Substitutions in a nanobody against a bacterial ABM domain-containing protein

The target is a bacterial ABM domain-containing protein: MNTQPIHVFAKWQVKPAHLETVLGLLPEVVHQSTSEKGNLFYQIHQDNADPNVLILFEGYTDETALQDHRDSHYFQNIVIAQIVPLLEKRELNLTTPMSL

The starting nanobody, numbered sequentially rather than by an antibody scheme: QVQLQESGGGLVQAGGSLRLSCAASERIDGSYFAGWYRQAPGKEREFVATIWGGDRRYYADSVKGRFTISRDNAKNTVYLQMNSLKPEDTAVYYCAADFQRGNIVKIYWGQGTQVTVSS

A model of the two together, with the target as the first chain:
């Protein structure tokens, strides 16, 4: 059943020499992701203590929408092909928002 | 722990072929991408090829037409067939893949296999 929103918290540790390169690639990723029908938001934050740490907060209407993002050519061509080799670490937490 | 182990590297003359394998310690069919990267001495790690979704494939321009990525889910293995090798292909080749454990998704890397292409 793919009817519940999925929120993704991603942490990217960027190699120090490559921060500007990664930041230059991100506007297109944000634009393309937020143009997807099932995207709720795509927000990127820089850590206050380590500027090479980026925290991404992303929202998708359901699991299918998240899969569409992962299957997109822009995600593979930019994130997987160009950004990943410039990262020290990449970890994602998949979550469901709570109604409190 | 998820472990990725590359094999199939070695010394080959220009124009030759090698097939790299990357064996995963867990089921690879649950991963949404797997790929190959390489690093030559004194250079940064660079993208070579990825396979994702149902068998979509993407290649760096420098290897397109010469290299083919594939996977065998029954063997938990990703392959890189490298043909028409050039000295510029000399590098340590690393396998990478995403694996989900519970709600956490991480990229895992192999330890690398050396490919040396002599003129």
């Amino acid at each position: 059943m793919n009817t519940q929103p999925i929120h993704v918290f991603a942490k990217w540790q960027v190699k120090p020499a490559h921060l500007e390169t990664v930041l230059g690639l991100l506007p297109e990723v944000v634009h393309q992701s937020t143009s997807e029908k099932g995207n709720l938001f795509y927000q990127i934050h820089q850590d206050n203590a380590d500027p090479n740490v980026l925290i991404l907060f992303e929202g998708y209407t359901d699991e299918t929408a998240l899969q569409d993002h992962r299957d997109s050519h822009y995600f593979q061509n930019i994130v997987i092909a160009q950004i990943v080799p410039l990262l020290e670490k990449r970890e994602l937490n998949l979550t469901t928002p709570m109604s409190l | 722990q998820v472990q990725l182990q590359e094999s199939g590297g070695g010394l080959v003359q220009a124009g030759g072929s090698l097939r790299l394998s990357c064996a995963a310690s867990e089921r690879i069919d649950g991963s949404y991408f797997a790929g190959w990267y390489r690093q030559a001495p004194g250079k940064e790690r660079e993208f070579v090829a990825t396979i994702w979704g149902g068998d979509r494939r993407y290649y760096a321009d420098s290897v397109k037409g010469r290299f083919t990525i594939s996977r065998d889910n029954a063997k938990n293995t990703v392959y890189l067939q490298m043909n028409s090798l050039k000295p510029e292909d000399t590098a340590v080749y690393y396998c990478a893949a995403d694996f989900q454990r519970g709600n956490i998704v991480k990229i895992y890397w192999g330890q690398g296999t050396q490919v040396t292409v002599s003129s």

None of these binders has been made or assayed; all structures and outcomes are predictions.

Problem. The first mutant changes N to L at position 103 and V to L at position 105, in CDR3. Binder N103 hydrogen-bonds to target L94 through both backbone and side chain, while V105 pairs backbones with target L92 and leans on L94. How does it compare with the starting baseline?

Solution. It ranks worse and is dropped. L105 keeps the backbone pairing but shifts its packing to target L92, and L103 loses its hold on L94. The grip on this strand probably loosens, though either substitution could be responsible.

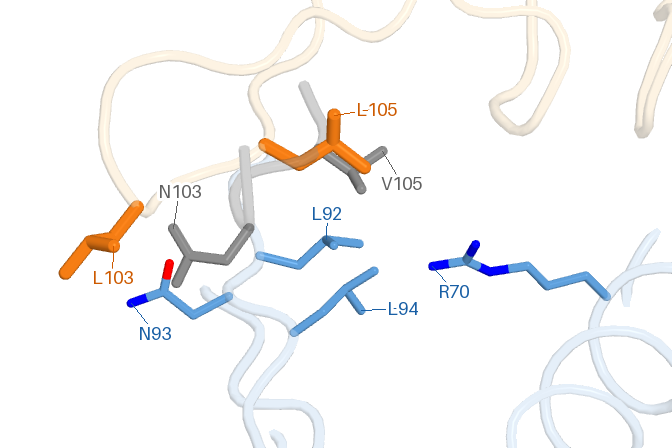
N to L at position 103 and V to L at position 105, with old side chains gray, new ones orange and target R70, L92, N93 and L94 blue. The close-ups each come from a single predicted structure, whose polar contacts are dashed; the text counts only contacts that most of the models share.

Problem. In CDR3, Q100 grazes target L94, and I107 rests against target V84 and R90. What follows from Q to L at position 100 with I to L at position 107?

Solution. The ranking hardly moves, so the baseline stays. L107 pairs backbones with target R90 but leaves V84, and L100 finds no lasting partner. Binder N103 and V105 lose contacts with target L94, perhaps cancelling any gain.

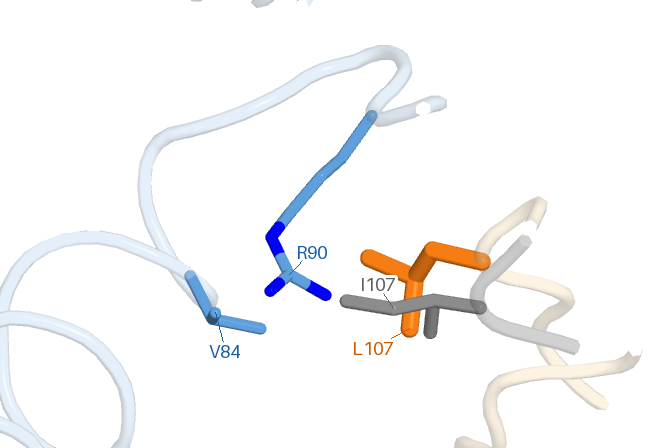
I to L at position 107, beside target V84 and R90.

Problem. CDR3 residue I104 lies against target E91. What does I to M at position 104 do?

Solution. Predicted binding is about the same, and the substitution is not kept. Methionine touches target N93 instead, apparently trading one modest contact for another.

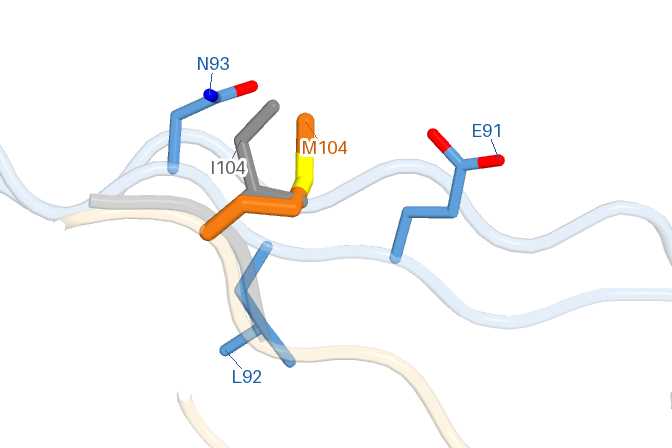
I to M at position 104, with target E91, L92 and N93.

Problem. This mutant combines W to S at position 52, in CDR2, with I to L at position 104. W52 covers target D71, H73 and Q76 and hydrogen-bonds to the D71 backbone; I104 touches target E91. How does it fare?

Solution. It ranks level with the baseline, which stands. L104 only skims the strand, while binder S52, G54 and Y58 hydrogen-bond to target D71. These polar contacts may make up for the missing ring.

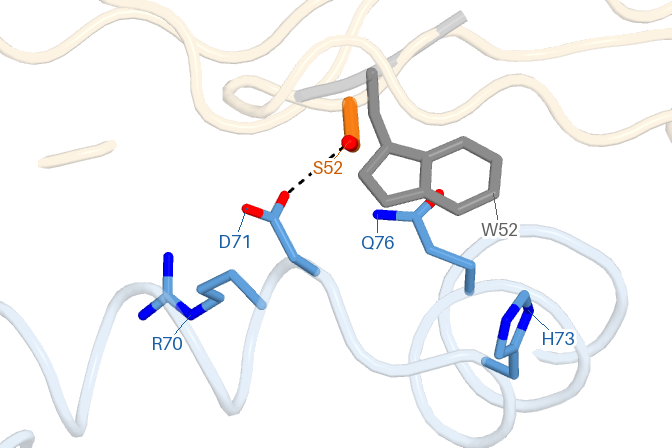
W to S at position 52, near target R70, D71, H73 and Q76.

Problem. The side-chain amide of binder N103 hydrogen-bonds to the backbone of target L94. What is the effect of N to E at position 103 alone?

Solution. The mutant is predicted to bind worse and is discarded. Glutamate preserves the backbone pairing and packing with L94, but its carboxylate cannot donate a hydrogen bond, and the side-chain bond disappears. The cost may come from placing an unpaired charge beside the strand.

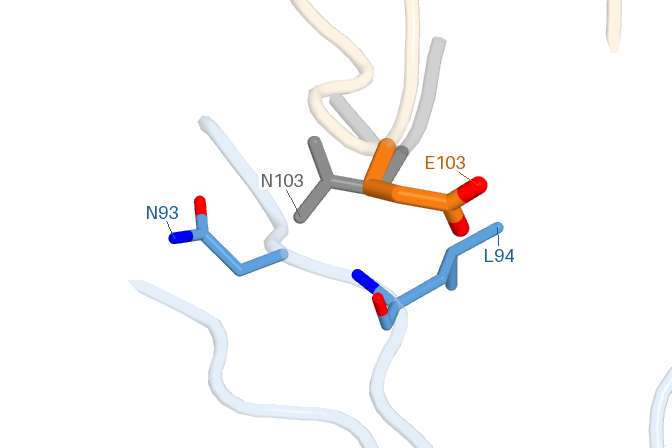
N to E at position 103, next to target N93 and L94.

Problem. Binder I104 contacts target E91, and I107 contacts target V84 and R90. How do I to V at position 104 and I to D at position 107 perform together?

Solution. The pair ranks better and enters the baseline. V104 still touches E91, while D107 pairs backbones with R90 and forms a salt bridge to it. Leucine made that backbone bond without an overall gain, so the complementary charge is a plausible cause, although the two substitutions are not separated.

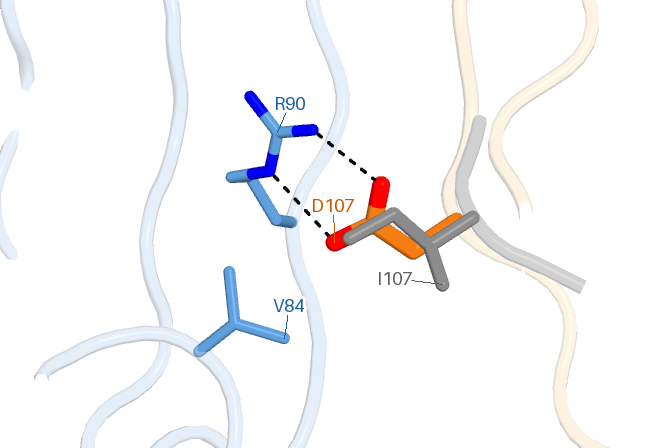
I to D at position 107, with target V84 and R90.

Problem. F33 in CDR1 sits on target I80, and K106 in CDR3 lies along target E91. What happens with F to D at position 33 and K to N at position 106?

Solution. This mutant ranks worse, and neither substitution is kept. Binder D33 and D98 form salt bridges with target R70, but Y32 loses hold of that arginine and N106 scarcely reaches the strand. The new charge pairs probably cannot repay the packing lost at I80, E91 or both.

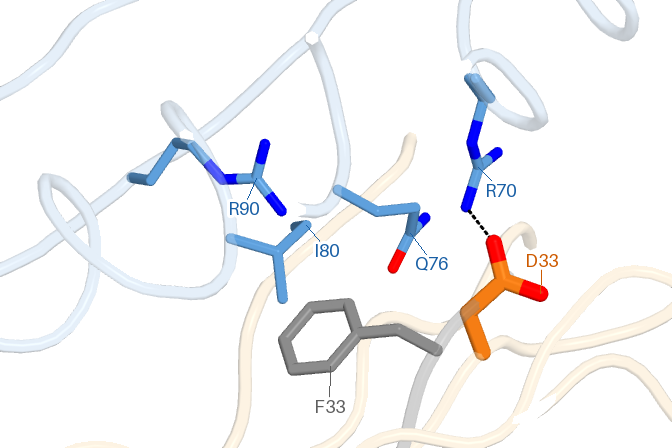
F to D at position 33, among target R70, Q76, I80 and R90.

Problem. Binder W52 spans target D71, H73 and Q76. Does W to H at position 52 alter the ranking?

Solution. Not appreciably, so tryptophan stays. Histidine touches and hydrogen-bonds to Q76, and binder Y58 shifts from target N77 and A81 toward Q76. As with serine, CDR2 seems able to rearrange around a smaller polar residue.

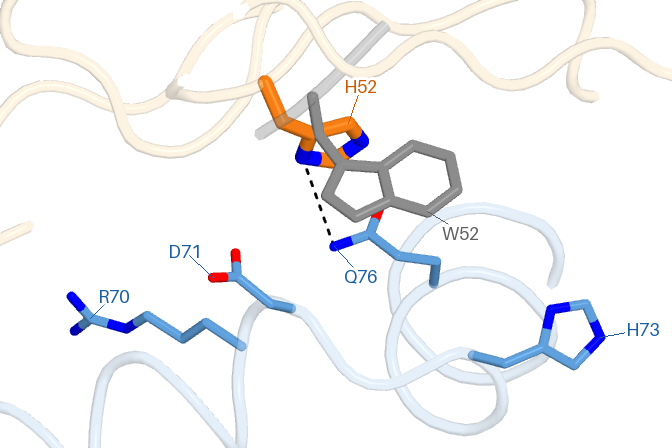
W to H at position 52, facing target R70, D71, H73 and Q76.

Problem. In CDR2, T50 lightly brushes target Q76 and I80, as G53 does target D71. What comes of T to S at position 50 with G to I at position 53?

Solution. Predicted binding is essentially unchanged, and the baseline holds. S50 hydrogen-bonds to Q76, while I53 makes no stable contact. Binder W52 gives up target H73 and its bond to D71 but gains F75, I80 and a bond to Q76, seemingly an even exchange.

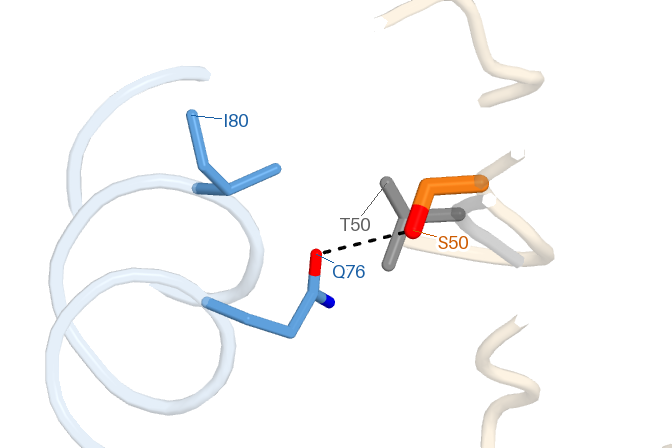
T to S at position 50, with target Q76 and I80.

Problem. Another CDR2 mutant changes R to H at position 56 and Y to F at position 58. In the baseline, R56 just reaches target D71, and Y58 rests on target N77 and A81. Where does it rank?

Solution. It roughly ties and is set aside. H56 only grazes target H73, and F58 keeps the tyrosine's contacts, suggesting that the hydroxyl contributes little.

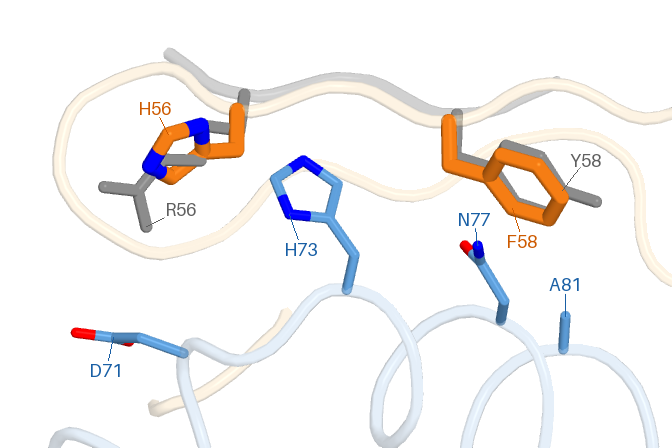
R to H at position 56 and Y to F at position 58, near target D71, H73, N77 and A81.

Problem. Binder N103 bonds to and lies against target L94, while V104 touches target E91. What results from N to L at position 103 with V to N at position 104?

Solution. The result ranks worse, leaving the baseline in place. N104 hydrogen-bonds to target E91, N93 and the L92 backbone, but L103 retains only the backbone pairing with L94. The new bonds may do little more than replace bonds to water, though neither substitution can be blamed alone.

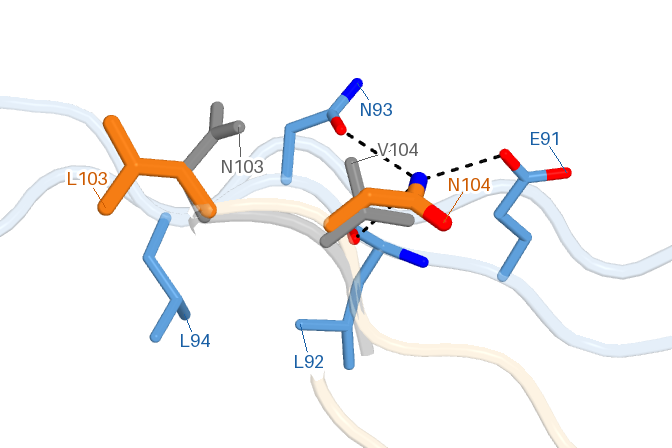
N to L at position 103 and V to N at position 104, along target E91, L92, N93 and L94.

Problem. Y32 in CDR1 touches target Q67 and R70 and hydrogen-bonds to the latter; V104 meets target E91. How does Y to H at position 32 with V to T at position 104 compare?

Solution. It is predicted to bind worse and is not retained. H32 has no lasting target contact, T104 hydrogen-bonds to target N93 instead of touching E91, and CDR2 loses some helix contacts even as binder F33 gains others. The changes are too scattered to identify a cause.

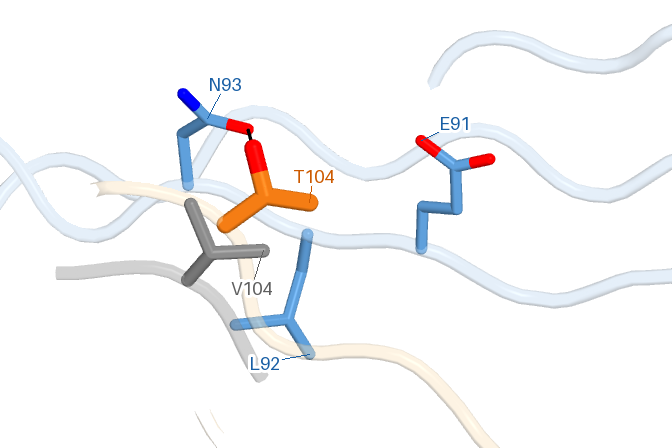
V to T at position 104, beside target E91, L92 and N93.

Problem. The ring of binder Y58 lies over target N77 and A81. What does Y to L at position 58 do?

Solution. Leucine ranks better and joins the baseline. It touches N77 but no longer A81, so the contacts do not explain the gain. Since the phenylalanine mutant was neutral, a smaller aliphatic side chain may simply fit this helix more comfortably than a ring.

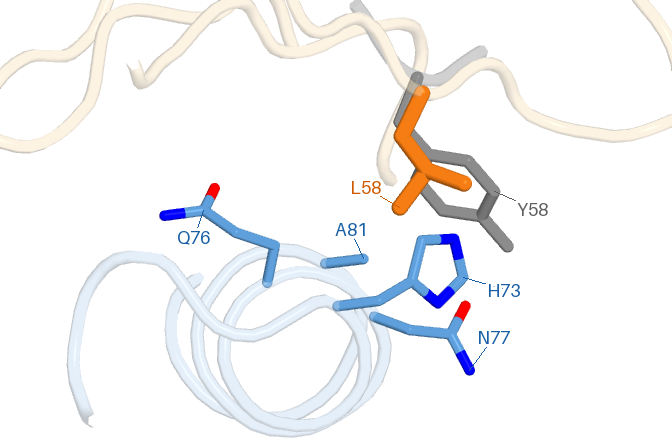
Y to L at position 58, with target H73, Q76, N77 and A81.

Problem. Binder V105 pairs backbones with target L92 and touches L94, and K106 lies against target E91. What is the effect of V to I at position 105 with K to R at position 106?

Solution. The ranking is about the same, and the baseline is kept. I105 reproduces valine's contacts, while R106 adds a salt bridge to E91. Either both substitutions matter little or their effects cancel.

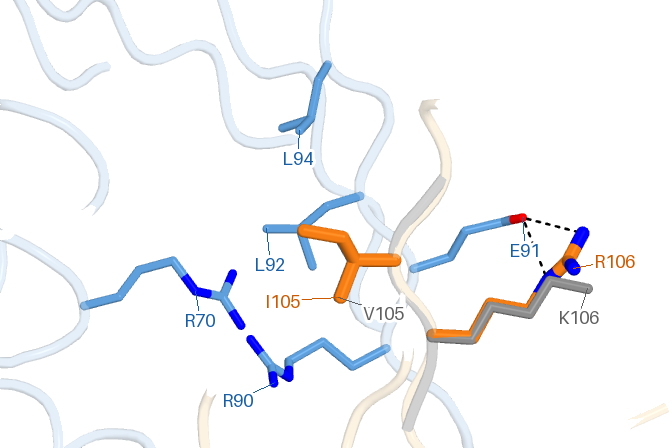
V to I at position 105 and K to R at position 106, with target R70, R90, E91, L92 and L94.

Problem. With binder K106 still against target E91, how does K to R at position 106 fare by itself?

Solution. Predicted binding again changes little, so lysine remains. The salt bridge to E91 reappears, but its attraction may be offset by the cost of shedding water. This also implies that isoleucine was roughly neutral in the previous mutant.

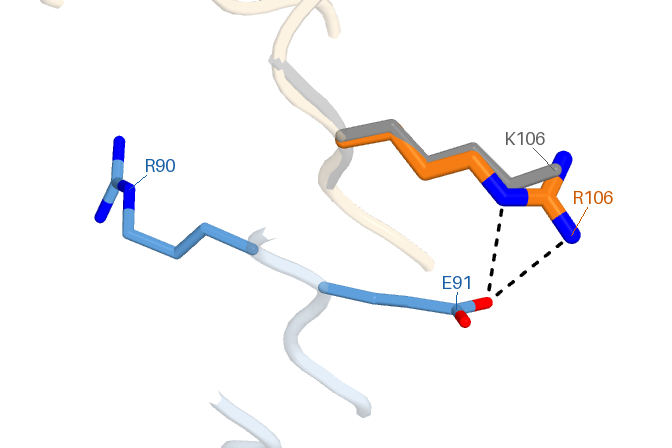
K to R at position 106, next to target R90 and E91.

Problem. In the current baseline, binder T50 hydrogen-bonds to target Q76, and N103 holds target L94 only through backbone pairing. What follows from T to I at position 50 with N to M at position 103?

Solution. The mutant ranks about even and is not adopted. I50 replaces the hydrogen bond with packing against target Q76 and I80. M103 keeps the pairing and lies against L94 without adding a charge, which may explain why it is tolerated, although I50 could be masking a cost.

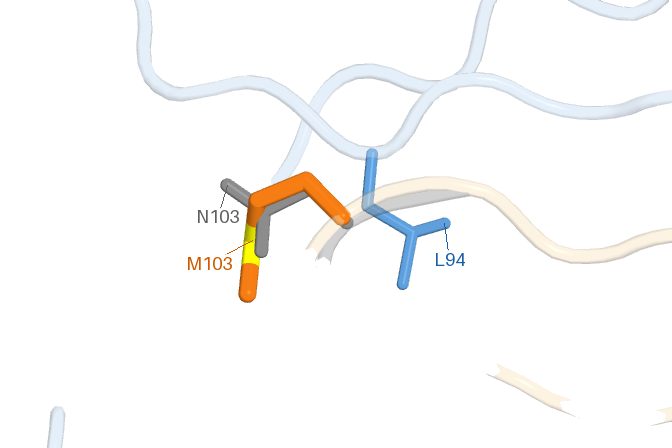
N to M at position 103, beside target L94.

Problem. Binder Y32 leans on and hydrogen-bonds to target R70, while V105 engages target L92 and L94. How do Y to G at position 32 and V to I at position 105 do together?

Solution. They are predicted to bind better, and both are kept. The G32 backbone hydrogen-bonds to target Q76, binder D98 gains a salt bridge with R70, and I105 keeps valine's contacts. Removing the ring may let CDR1 approach the helix and free R70 to meet D98. Isoleucine's earlier neutrality points toward glycine, but glycine is never tried alone.

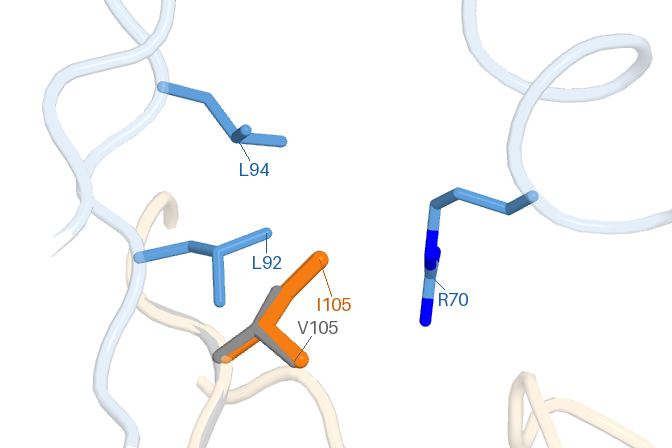
V to I at position 105, with target R70, L92 and L94.

The best design carries Y to G at position 32, Y to L at position 58, I to V at position 104, V to I at position 105 and I to D at position 107. It ranks far better than the start, and its interface is predicted with confidence: QVQLQESGGGLVQAGGSLRLSCAASERIDGSGFAGWYRQAPGKEREFVATIWGGDRRLYADSVKGRFTISRDNAKNTVYLQMNSLKPEDTAVYYCAADFQRGNVIKDYWGQGTQVTVSS

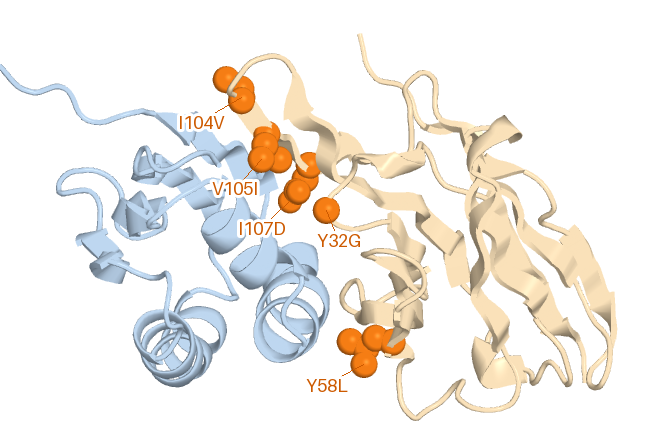
The final complex, with the target pale blue, the binder pale orange and side chains that differ from the start as orange spheres.

The predictions favor a CDR3 that runs along the target's strand, with binder positions 103, 105 and 107 pairing backbones with target L94, L92 and R90. The preferred residues are asparagine at 103, a nonpolar side chain at 104, valine or isoleucine at 105, and aspartates at 98 and 107 to meet the target's arginines, R70 and R90.

On the helical side, they favor keeping binder aromatics F33, Y37, F47 and W109 over target I80, A81, V84 and P85. Leucine at 58 suits target N77, and glycine at 32, alongside I105, offers its backbone to target Q76. Binder positions 50, 52 and 56 accept other side chains without evident benefit.

The clearest thing to avoid is glutamate at binder position 103. Leucine at 103 or 105, polar residues at 104, histidine at 32, aspartate at 33 and asparagine at 106 are also suspect, though each appears only in paired substitutions. An added hydrogen bond or salt bridge does not guarantee better predicted binding, especially when existing packing is lost with it.